# Redesigning a Minibinder Against UPF0102 Protein A2Y82_05275

The target is UPF0102 protein A2Y82_05275, from the Parcubacteria group.

Target sequence: MVLSNYKKQVGSFGQNLAGQFLQKRNYKIIRENFAVKEGEIDIICEKDDQLIFVEVKTRLSENFGLPEEAVNDAKKEKIYIAALKYLEQEQINHDNFRFDCLAVLIDKVQKKATIRHYKNIINDYI

Starting binder sequence: QVKRKPKFSKEQRKEAKRLWKEIRRLQREYRRKEKRSGGKVSKAAERKFYKDLRKVLRELIKVTRDYVTEIEEERIRLV

Here is the predicted structure of the unmutated complex.
């Protein structure tokens, strides 16, 4: 219970930082925490007429290491399914969209965060 | 600045588009079944839909696996 709530607080904080990062870069945030039975998307945003489905990965680190875990294949499937549901619900019929990851590494001791934006995460190089 | 980024080859982009079209086709077929059944698609039909969908998604992931695109980074102080 307490550990579970702590994880949610860290995730929510990281997502807030990711949202601010995107807004500074002129991304228009459309939706947050879009969830369906088959999966979920942390942030849906738009820039330059392209729809962007974003996963936010938040990690705690005391040494400012970068998150090294890639989004695994099973999680990519869930993101794709959720995106397809969103496109259907909003009656979006074009294919001008992409999937991004924002990795947020939080160092609570030094009170610093590193945000790294991986664009087009369909590949394994995140 | 960004890491060196290979771009999708013409063939990879064509294949990815074909796979996305196939995904959309599967969605349309499932939606039609749902409509014909008054919103009550069988568990077997639902299971088959997600099985087929997952197969196409796995191929899409393989086609795009080696691409690294733009990476941006920011370090901020937390207050």

Every structure here, and every effect on binding, comes from computation and not from a laboratory measurement.

## The End of Helix 2, the Strand and Helix 1

We began with R65A, a substitution near the end of the binder's helix 2. It was disfavored by the calculation, so the starting design stayed in place. Arg65 had sat only loosely near the target's Asn123 and Asp124. With alanine there, the model could not settle on a trustworthy placement, so the new contacts can't be read. One plausible reason is the loss of a positive charge close to Asp124.

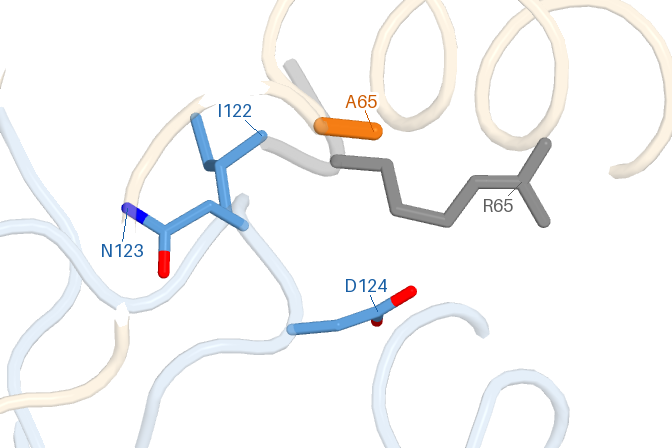
R65A laid onto the earlier design's pose, with the old side chain in gray, the new one in orange and the target's Ile122, Asn123 and Asp124 in blue. Throughout, dashed lines are the polar contacts of just the one model drawn; the text follows the consensus of the predictions, so the two can differ.

The next variant joined K17R, on helix 1, with R75E, on the binder's strand. Computed binding went up, and both substitutions were carried forward. Arg17 now packed on the target's Ile126, where Lys17 had held no steady contact. Arg75 had rested on Thr114; Glu75 packed on Lys112 instead and formed a salt bridge with it. Swapping a positive charge for a negative one beside a lysine probably helped, though the pair was never separated.

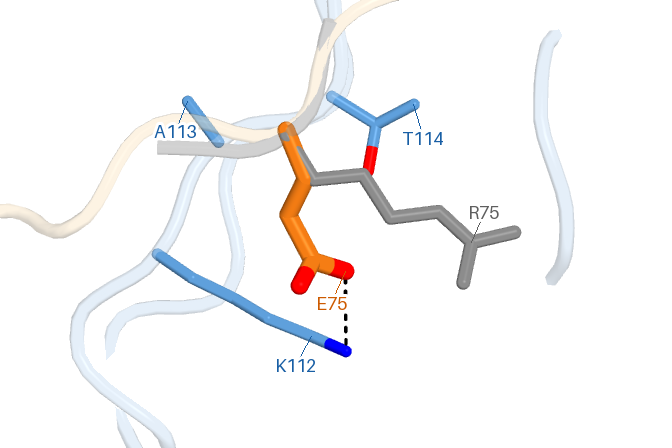
R75E on the binder's strand, shown with the target's Lys112, Ala113 and Thr114.

Then came W20K, alone, on helix 1. This too was predicted to be helpful, and it joined the best design so far. Trp20 had packed on the target's Leu84, Asp95, Phe97 and Ile126, and had hydrogen-bonded to Asp95. Lys20 kept none of that and packed on Asp124. Nearby, the binder's Ile23 picked up Tyr80 and Leu57 picked up Glu77, while Arg17 let go of Ile126. Contacts alone don't explain the gain; a positive charge among acidic residues may be part of it.

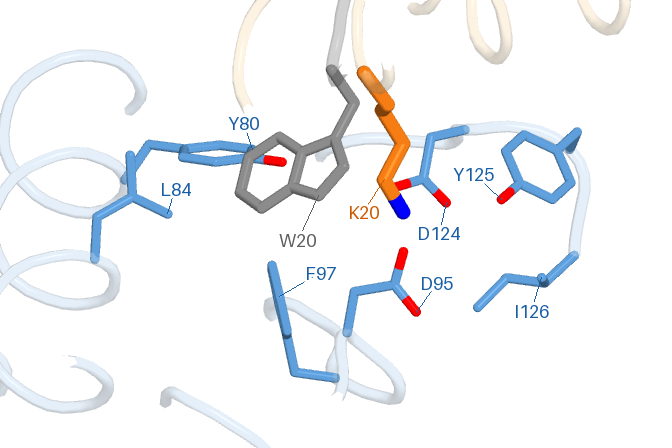
W20K on helix 1, with the target's Tyr80, Leu84, Asp95, Phe97, Asp124, Tyr125 and Ile126.

## The Helices Facing Tyr80, Glu77 and Leu84

I23R/Y50R placed an arginine on each helix. Computed binding went down sharply, and neither substitution was kept. Ile23 had packed on the target's Tyr80; Arg23 gave that up for salt bridges with Asp95 and Asp124. Tyr50 had packed on Glu38 and Ile81, whereas Arg50 lay against Lys85, another positive charge. That repulsion likely hurt, but the two changes came together and can't be ranked against each other.

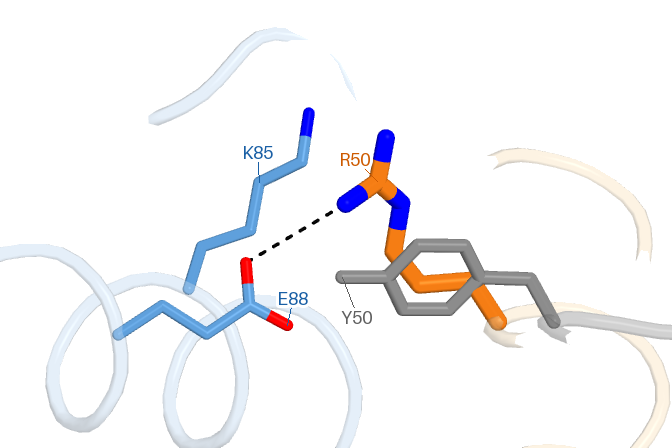
Y50R, with the old binder laid onto the new pose, beside the target's Lys85 and Glu88.

L57I/T69E paired a helix 2 position with the loop before the strand. It was predicted to be harmless, with no real change either way, and the best design so far stood. Ile57 held the same three target residues as Leu57: Glu77, Tyr80 and Ile81. Thr69 had packed on Asn120, while Glu69 only hovered near Tyr118 and Lys119. Isoleucine is as greasy as leucine and about the same size, which fits the lack of effect.

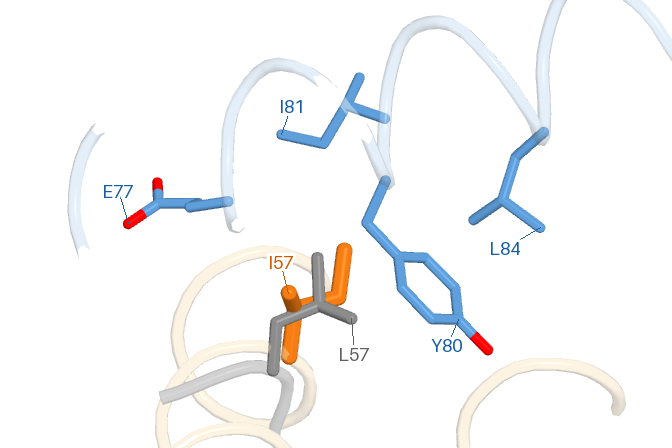
L57I on helix 2, shown with the target's Glu77, Tyr80, Ile81 and Leu84.

Next was R13K/R54D, one substitution on each helix. The calculation disfavored it, and it was dropped. Arg13 had packed on the target's Tyr125; Lys13 was only loosely near it. Arg54 had packed on Glu77 and Ile81 and made a salt bridge with Glu77. Asp54 instead faced Glu77 with a matching negative charge, a likely source of trouble, although R13K may have contributed.

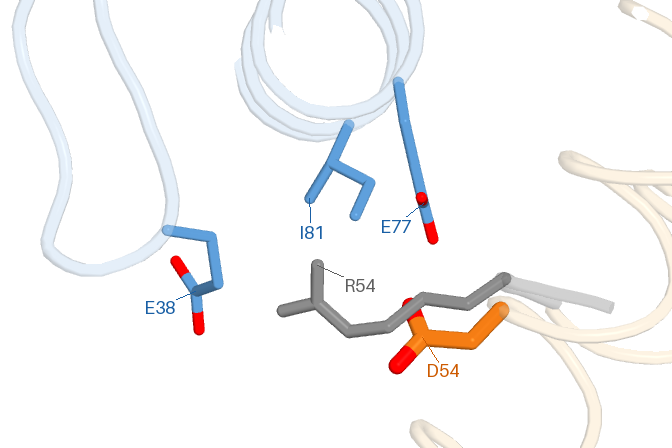
R54D on helix 2, near the target's Glu38, Glu77 and Ile81.

K20Y/E75K returned to two positions already changed. Computed binding fell by a large margin, and the best design so far was untouched. Lys20 had packed on the target's Asp124, and Glu75 had packed on and salt-bridged Lys112. The variant gave no reliable pose, so what replaced those contacts is unknown. A lysine at 75 would probably repel Lys112, but the share owed to each substitution stays open.

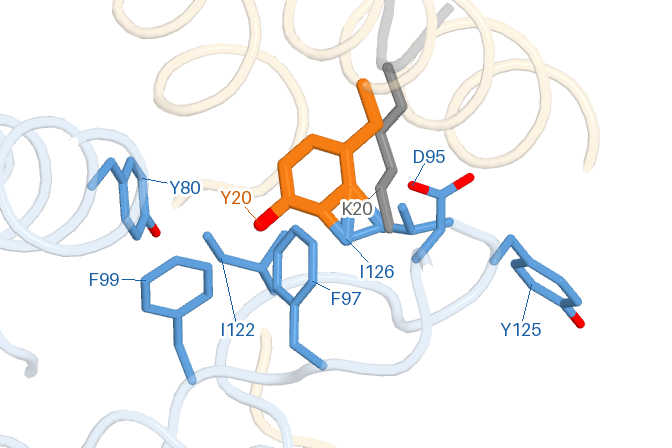
K20Y on helix 1, with the target's Tyr80, Asp95, Phe97, Phe99, Ile122, Tyr125 and Ile126.

R24M/Q27V changed two helix 1 residues to greasy ones. The pair was favored by the calculation, and both were carried forward. Arg24 had made a salt bridge with the target's Asp95; Met24 packed on Asp95 and Phe97. Val27 kept the packing on Leu84 that Gln27 had. Lys20, unchanged, now hydrogen-bonded to the backbone of Asp95 and packed on Phe97. Nonpolar side chains plausibly suit Phe97 and Leu84 better, though credit belongs to the pair.

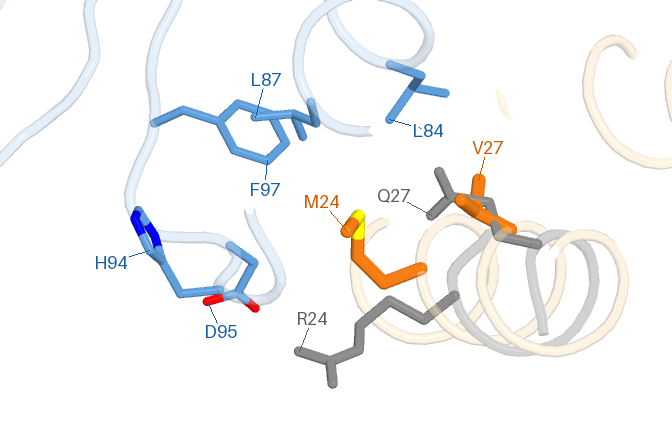
R24M and Q27V on helix 1, with the target's Leu84, Leu87, His94, Asp95 and Phe97.

## The Binder's First Loop and Its Strand

F8A/E73G trimmed a residue in the first loop and another on the strand. Computed binding held steady, and the best design so far remained. Phe8 had packed on the target's Tyr125, and Ala8 touched nothing consistently. Glu73 had packed on Thr114 and Arg116, with a salt bridge to Arg116; Gly73 merely sat near Phe21, Arg25, Ile115 and Arg116. Why losing a salt bridge cost nothing is not evident from the contacts.

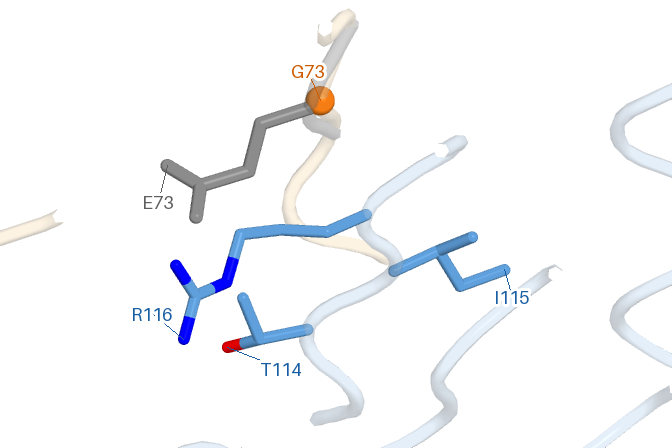
E73G on the strand, beside the target's Thr114, Ile115 and Arg116.

R4K, a single substitution, also lay in the first loop. It made no appreciable difference to computed binding and was not adopted. Neither Arg4 nor Lys4 held any steady contact with the target, and both carry a positive charge, so a flat result is unsurprising. Elsewhere, the binder's Arg17 regained its packing on Ile126.

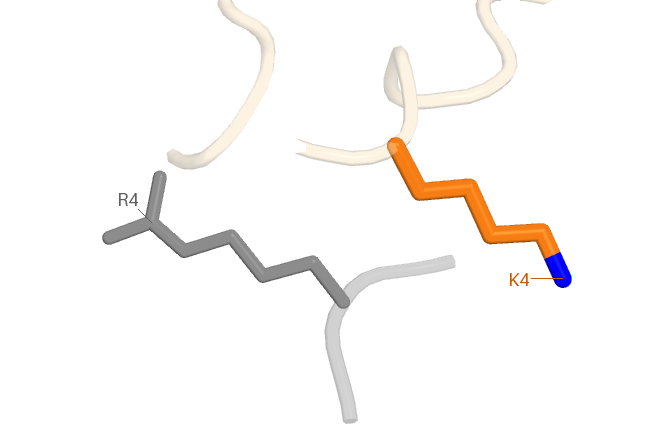
R4K, with the old binder laid onto the new pose and no target residue close enough to be drawn.

F8L/R77E combined that first loop with the end of the strand. It was predicted to be harmless, and the best design so far carried on unchanged. Leu8 packed on the target's Asn123 in place of Tyr125. The binder's Arg77 had been loosely near Lys111, and the new glutamate was just as loosely near Lys111 and Lys112. Thr69 gained hydrogen bonds with Lys119, Asn120 and Asn123, while Ile76 lost Ile115. A charge swap with no firm partner may simply have little to act on.

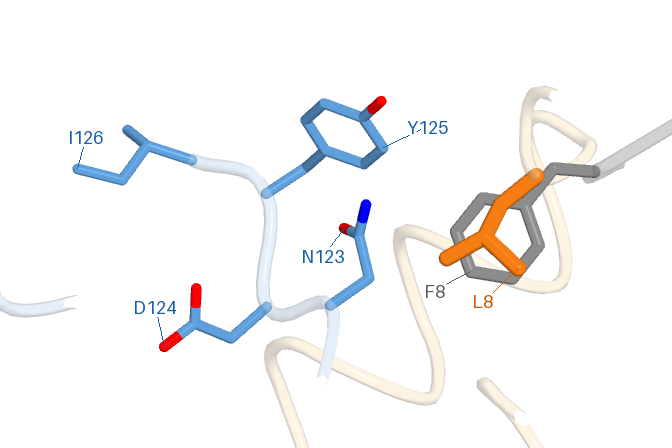
F8L in the first loop, with the target's Asn123, Asp124, Tyr125 and Ile126.

## The Helix Core and the Strand's Two Ends

I23Y/L53V altered two greasy positions, one on each helix. Computed binding dropped heavily, and both substitutions were set aside. Tyr23 still packed on the target's Tyr80 and Leu84, just as Ile23 had. Leu53 had packed on Leu84, but Val53 was only loosely near it, and Met24 lost Phe97. The shorter valine may fill the space less well; the bulkier, more polar tyrosine can't be cleared either.

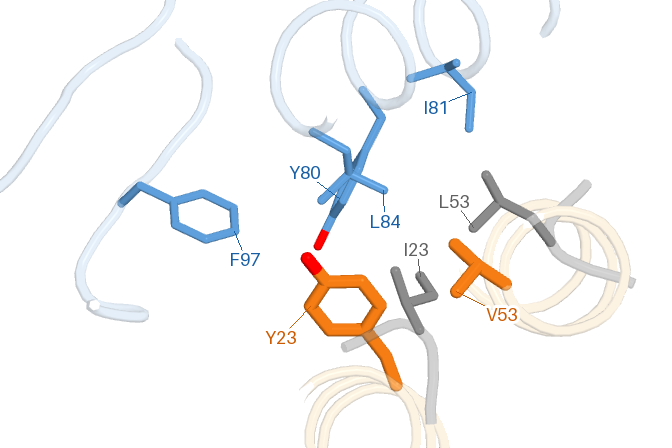
I23Y and L53V on the two helices, with the target's Tyr80, Ile81, Leu84 and Phe97.

R31Y/L78F put aromatic residues on helix 1 and just past the strand. The calculation saw no meaningful change, so the best design so far held. Tyr31 packed on the target's Glu88, as Arg31 had. Phe78 exchanged Leu17 for Ile106 while keeping Phe13, Lys111, Lys112, Ala113 and the backbone hydrogen bond with Lys111. One greasy side chain replacing another probably explains the tolerance at 78. Phe8 and Arg13 both lost Tyr125.

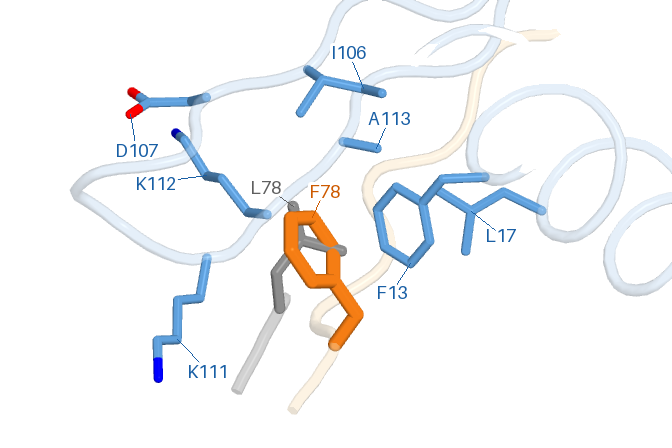
L78F just past the strand, with the target's Phe13, Leu17, Ile106, Asp107, Lys111, Lys112 and Ala113.

T69D stood alone in the loop leading into the strand. Its effect on computed binding was negligible, and it was not taken up. Thr69 had been loosely near the target's Lys119, Asn120, Asn123 and Tyr125. Asp69 made a backbone hydrogen bond with Lys119 and both hydrogen-bonded to and packed on Asn120. Meanwhile Phe8 and Arg13 lost Tyr125, which may have offset the new polar contacts.

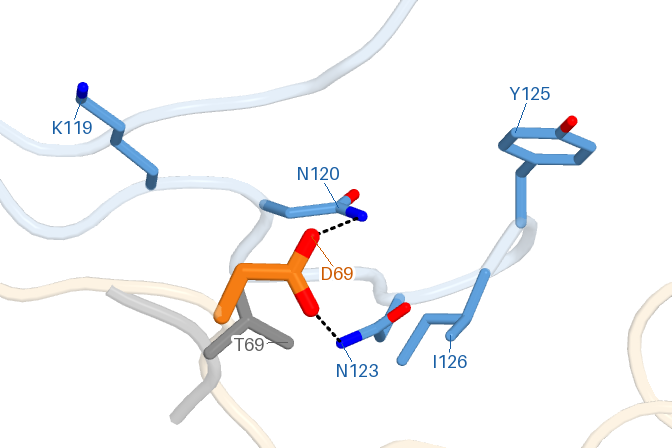
T69D in the loop, shown with the target's Lys119, Asn120, Asn123, Tyr125 and Ile126.

F8M/L53S touched the first loop and helix 2. It was predicted to be strongly harmful, and the best design so far survived. Met8 lost Phe8's packing on the target's Tyr125. Ser53 sat only loosely near Ile81 and Leu84, where Leu53 had packed on Leu84. Ile23 also lost Tyr80. Since F8A and F8L both sat in harmless variants, suspicion falls on the small, polar serine, but nothing here isolates it.

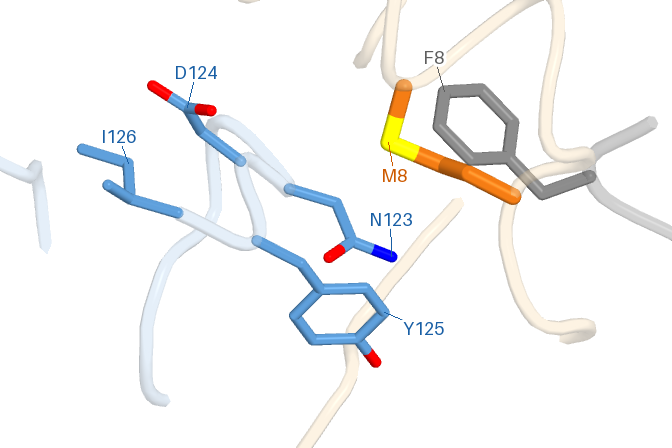
F8M in the first loop, with the target's Asn123, Asp124, Tyr125 and Ile126.

## The Glu77 Patch and the Strand Beside It

R54S/E73D shortened one side chain on helix 2 and one on the strand. Computed binding barely moved, and neither substitution was kept. Ser54 replaced Arg54's salt bridge and packing with a hydrogen bond to the target's Glu77. Asp73 dropped Thr114 but kept both the packing and the salt bridge with Arg116. Preserving the negative charge at 73 fits that result.

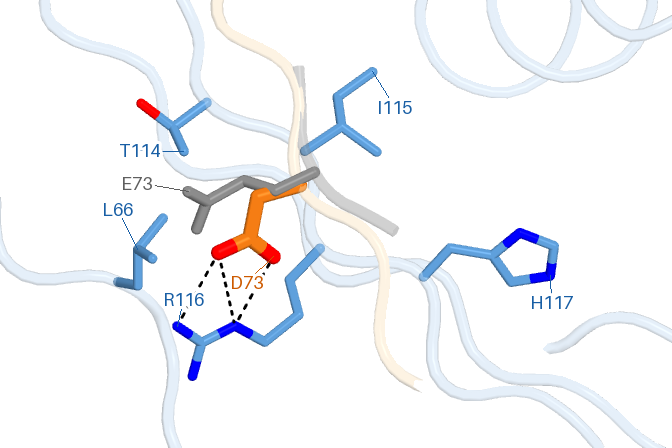
E73D on the strand, with the target's Leu66, Thr114, Ile115, Arg116 and His117.

R54Q/L78F revisited the same helix 2 position together with the residue past the strand. Again the calculation called it even, and the best design so far stayed. Gln54, like Ser54, hydrogen-bonded to the target's Glu77. Phe78 again traded Leu17 for Ile106 and kept its other contacts. An uncharged polar residue at 54 avoids repelling Glu77, which may be why it was tolerated.

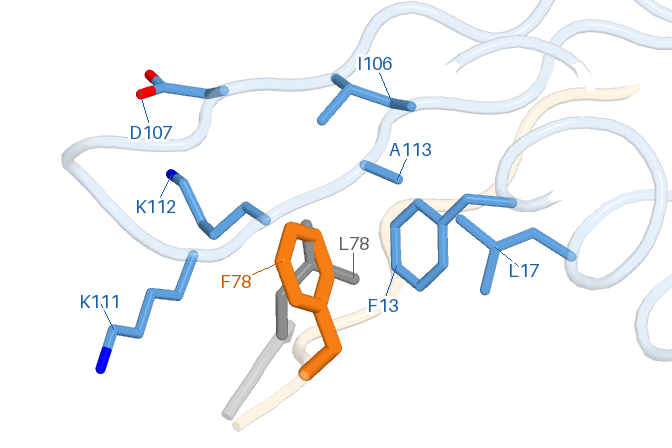
L78F in this second pairing, with the target's Phe13, Leu17, Ile106, Asp107, Lys111, Lys112 and Ala113.

L57F/E73Y brought in two aromatic rings, on helix 2 and the strand. Computed binding went down by a wide margin, and both were rejected. Phe57 gained the target's Lys76 and Ile122 but lost Ile81. Tyr73 kept only packing on Arg116, without the salt bridge. Around them, Arg54 lost Ile81 and Arg58 lost its packing on Glu77. The larger ring at 57 may have crowded its neighbors, yet the pair leaves that unproven.

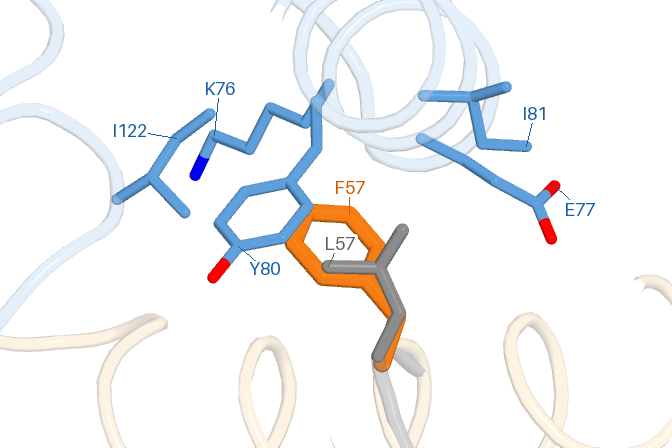
L57F on helix 2, with the target's Lys76, Glu77, Tyr80, Ile81 and Ile122.

R54V/I61V set two valines on helix 2. The variant was strongly disfavored by the calculation, and the best design so far was retained. Val54 was only loosely near the target's Glu77 and Ile81, with no salt bridge or hydrogen bond. Val61 kept Asp73 and Lys76 but lost Glu77. A nonpolar side chain can't answer Glu77's charge, a likely part of the loss, though I61V may share it.

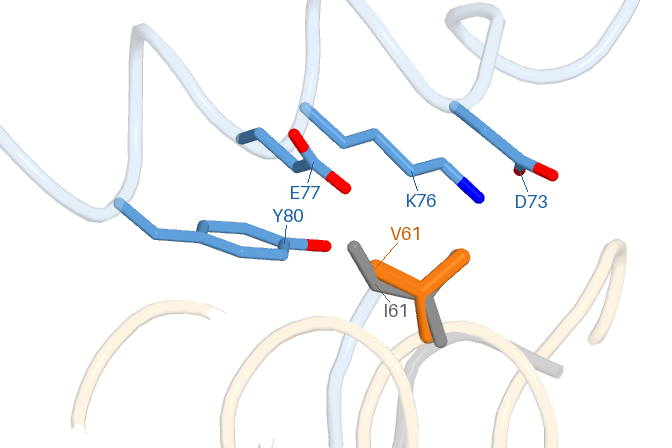
I61V on helix 2, with the target's Asp73, Lys76, Glu77 and Tyr80.

The overall best was therefore the design that first carried R24M/Q27V, on top of K17R, W20K and R75E. Its computed binding was far above that of the starting design.

Best design sequence: QVKRKPKFSKEQRKEARRLKKEIMRLVREYRRKEKRSGGKVSKAAERKFYKDLRKVLRELIKVTRDYVTEIEEEEIRLV

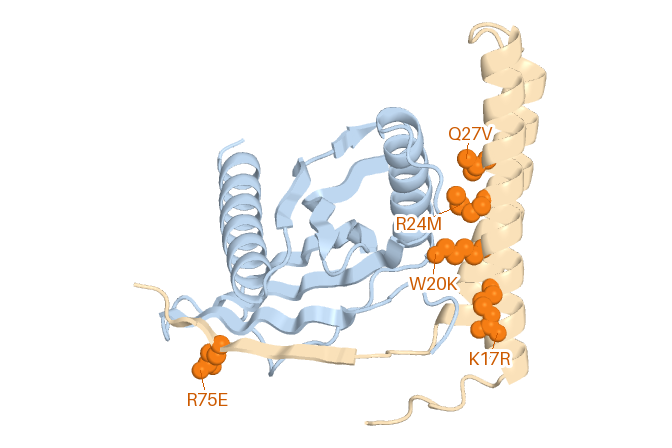
The whole final complex, with the target in pale blue, the binder in pale orange and the side chains that differ from the start as orange spheres.

## What This Target Wants from a Binder

The predictions favored a greasy center flanked by matched charges. On the helices, Ile23, Met24, Val27, Leu53, Leu57 and Ile61 lay over a target surface that includes Tyr80, Leu84 and Phe97. Leucine or isoleucine was accepted at 57. Both variants that shortened Leu53 fell far, as did both that altered Ile23, always alongside another substitution.

Around that center, charge mattered. Lysine at 20, near the target's Asp95 and Asp124, was the one gain traced to a single substitution. Position 54, facing Glu77, accepted arginine, serine or glutamine; the variants with aspartate or valine there lost ground. Arg65 looked worth keeping, and in the best design it formed a salt bridge with Asp73.

Along the strand, residues 70 to 78 ran beside target residues 111 to 119, joined by backbone hydrogen bonds. Glutamate at 75 suited Lys112, and a large greasy residue at 78, leucine or phenylalanine, was accepted. Position 73 was forgiving: glycine and aspartate both passed, and only the variant with tyrosine failed. Positions 4, 8 and 69 seemed to have little influence.

What the predictions advise against, then, is a positive charge at 50 near Lys85 or at 75 near Lys112, a negative one at 54 near Glu77, and small or polar replacements for Leu53. Most of these warnings come from paired substitutions, so each deserves testing alone.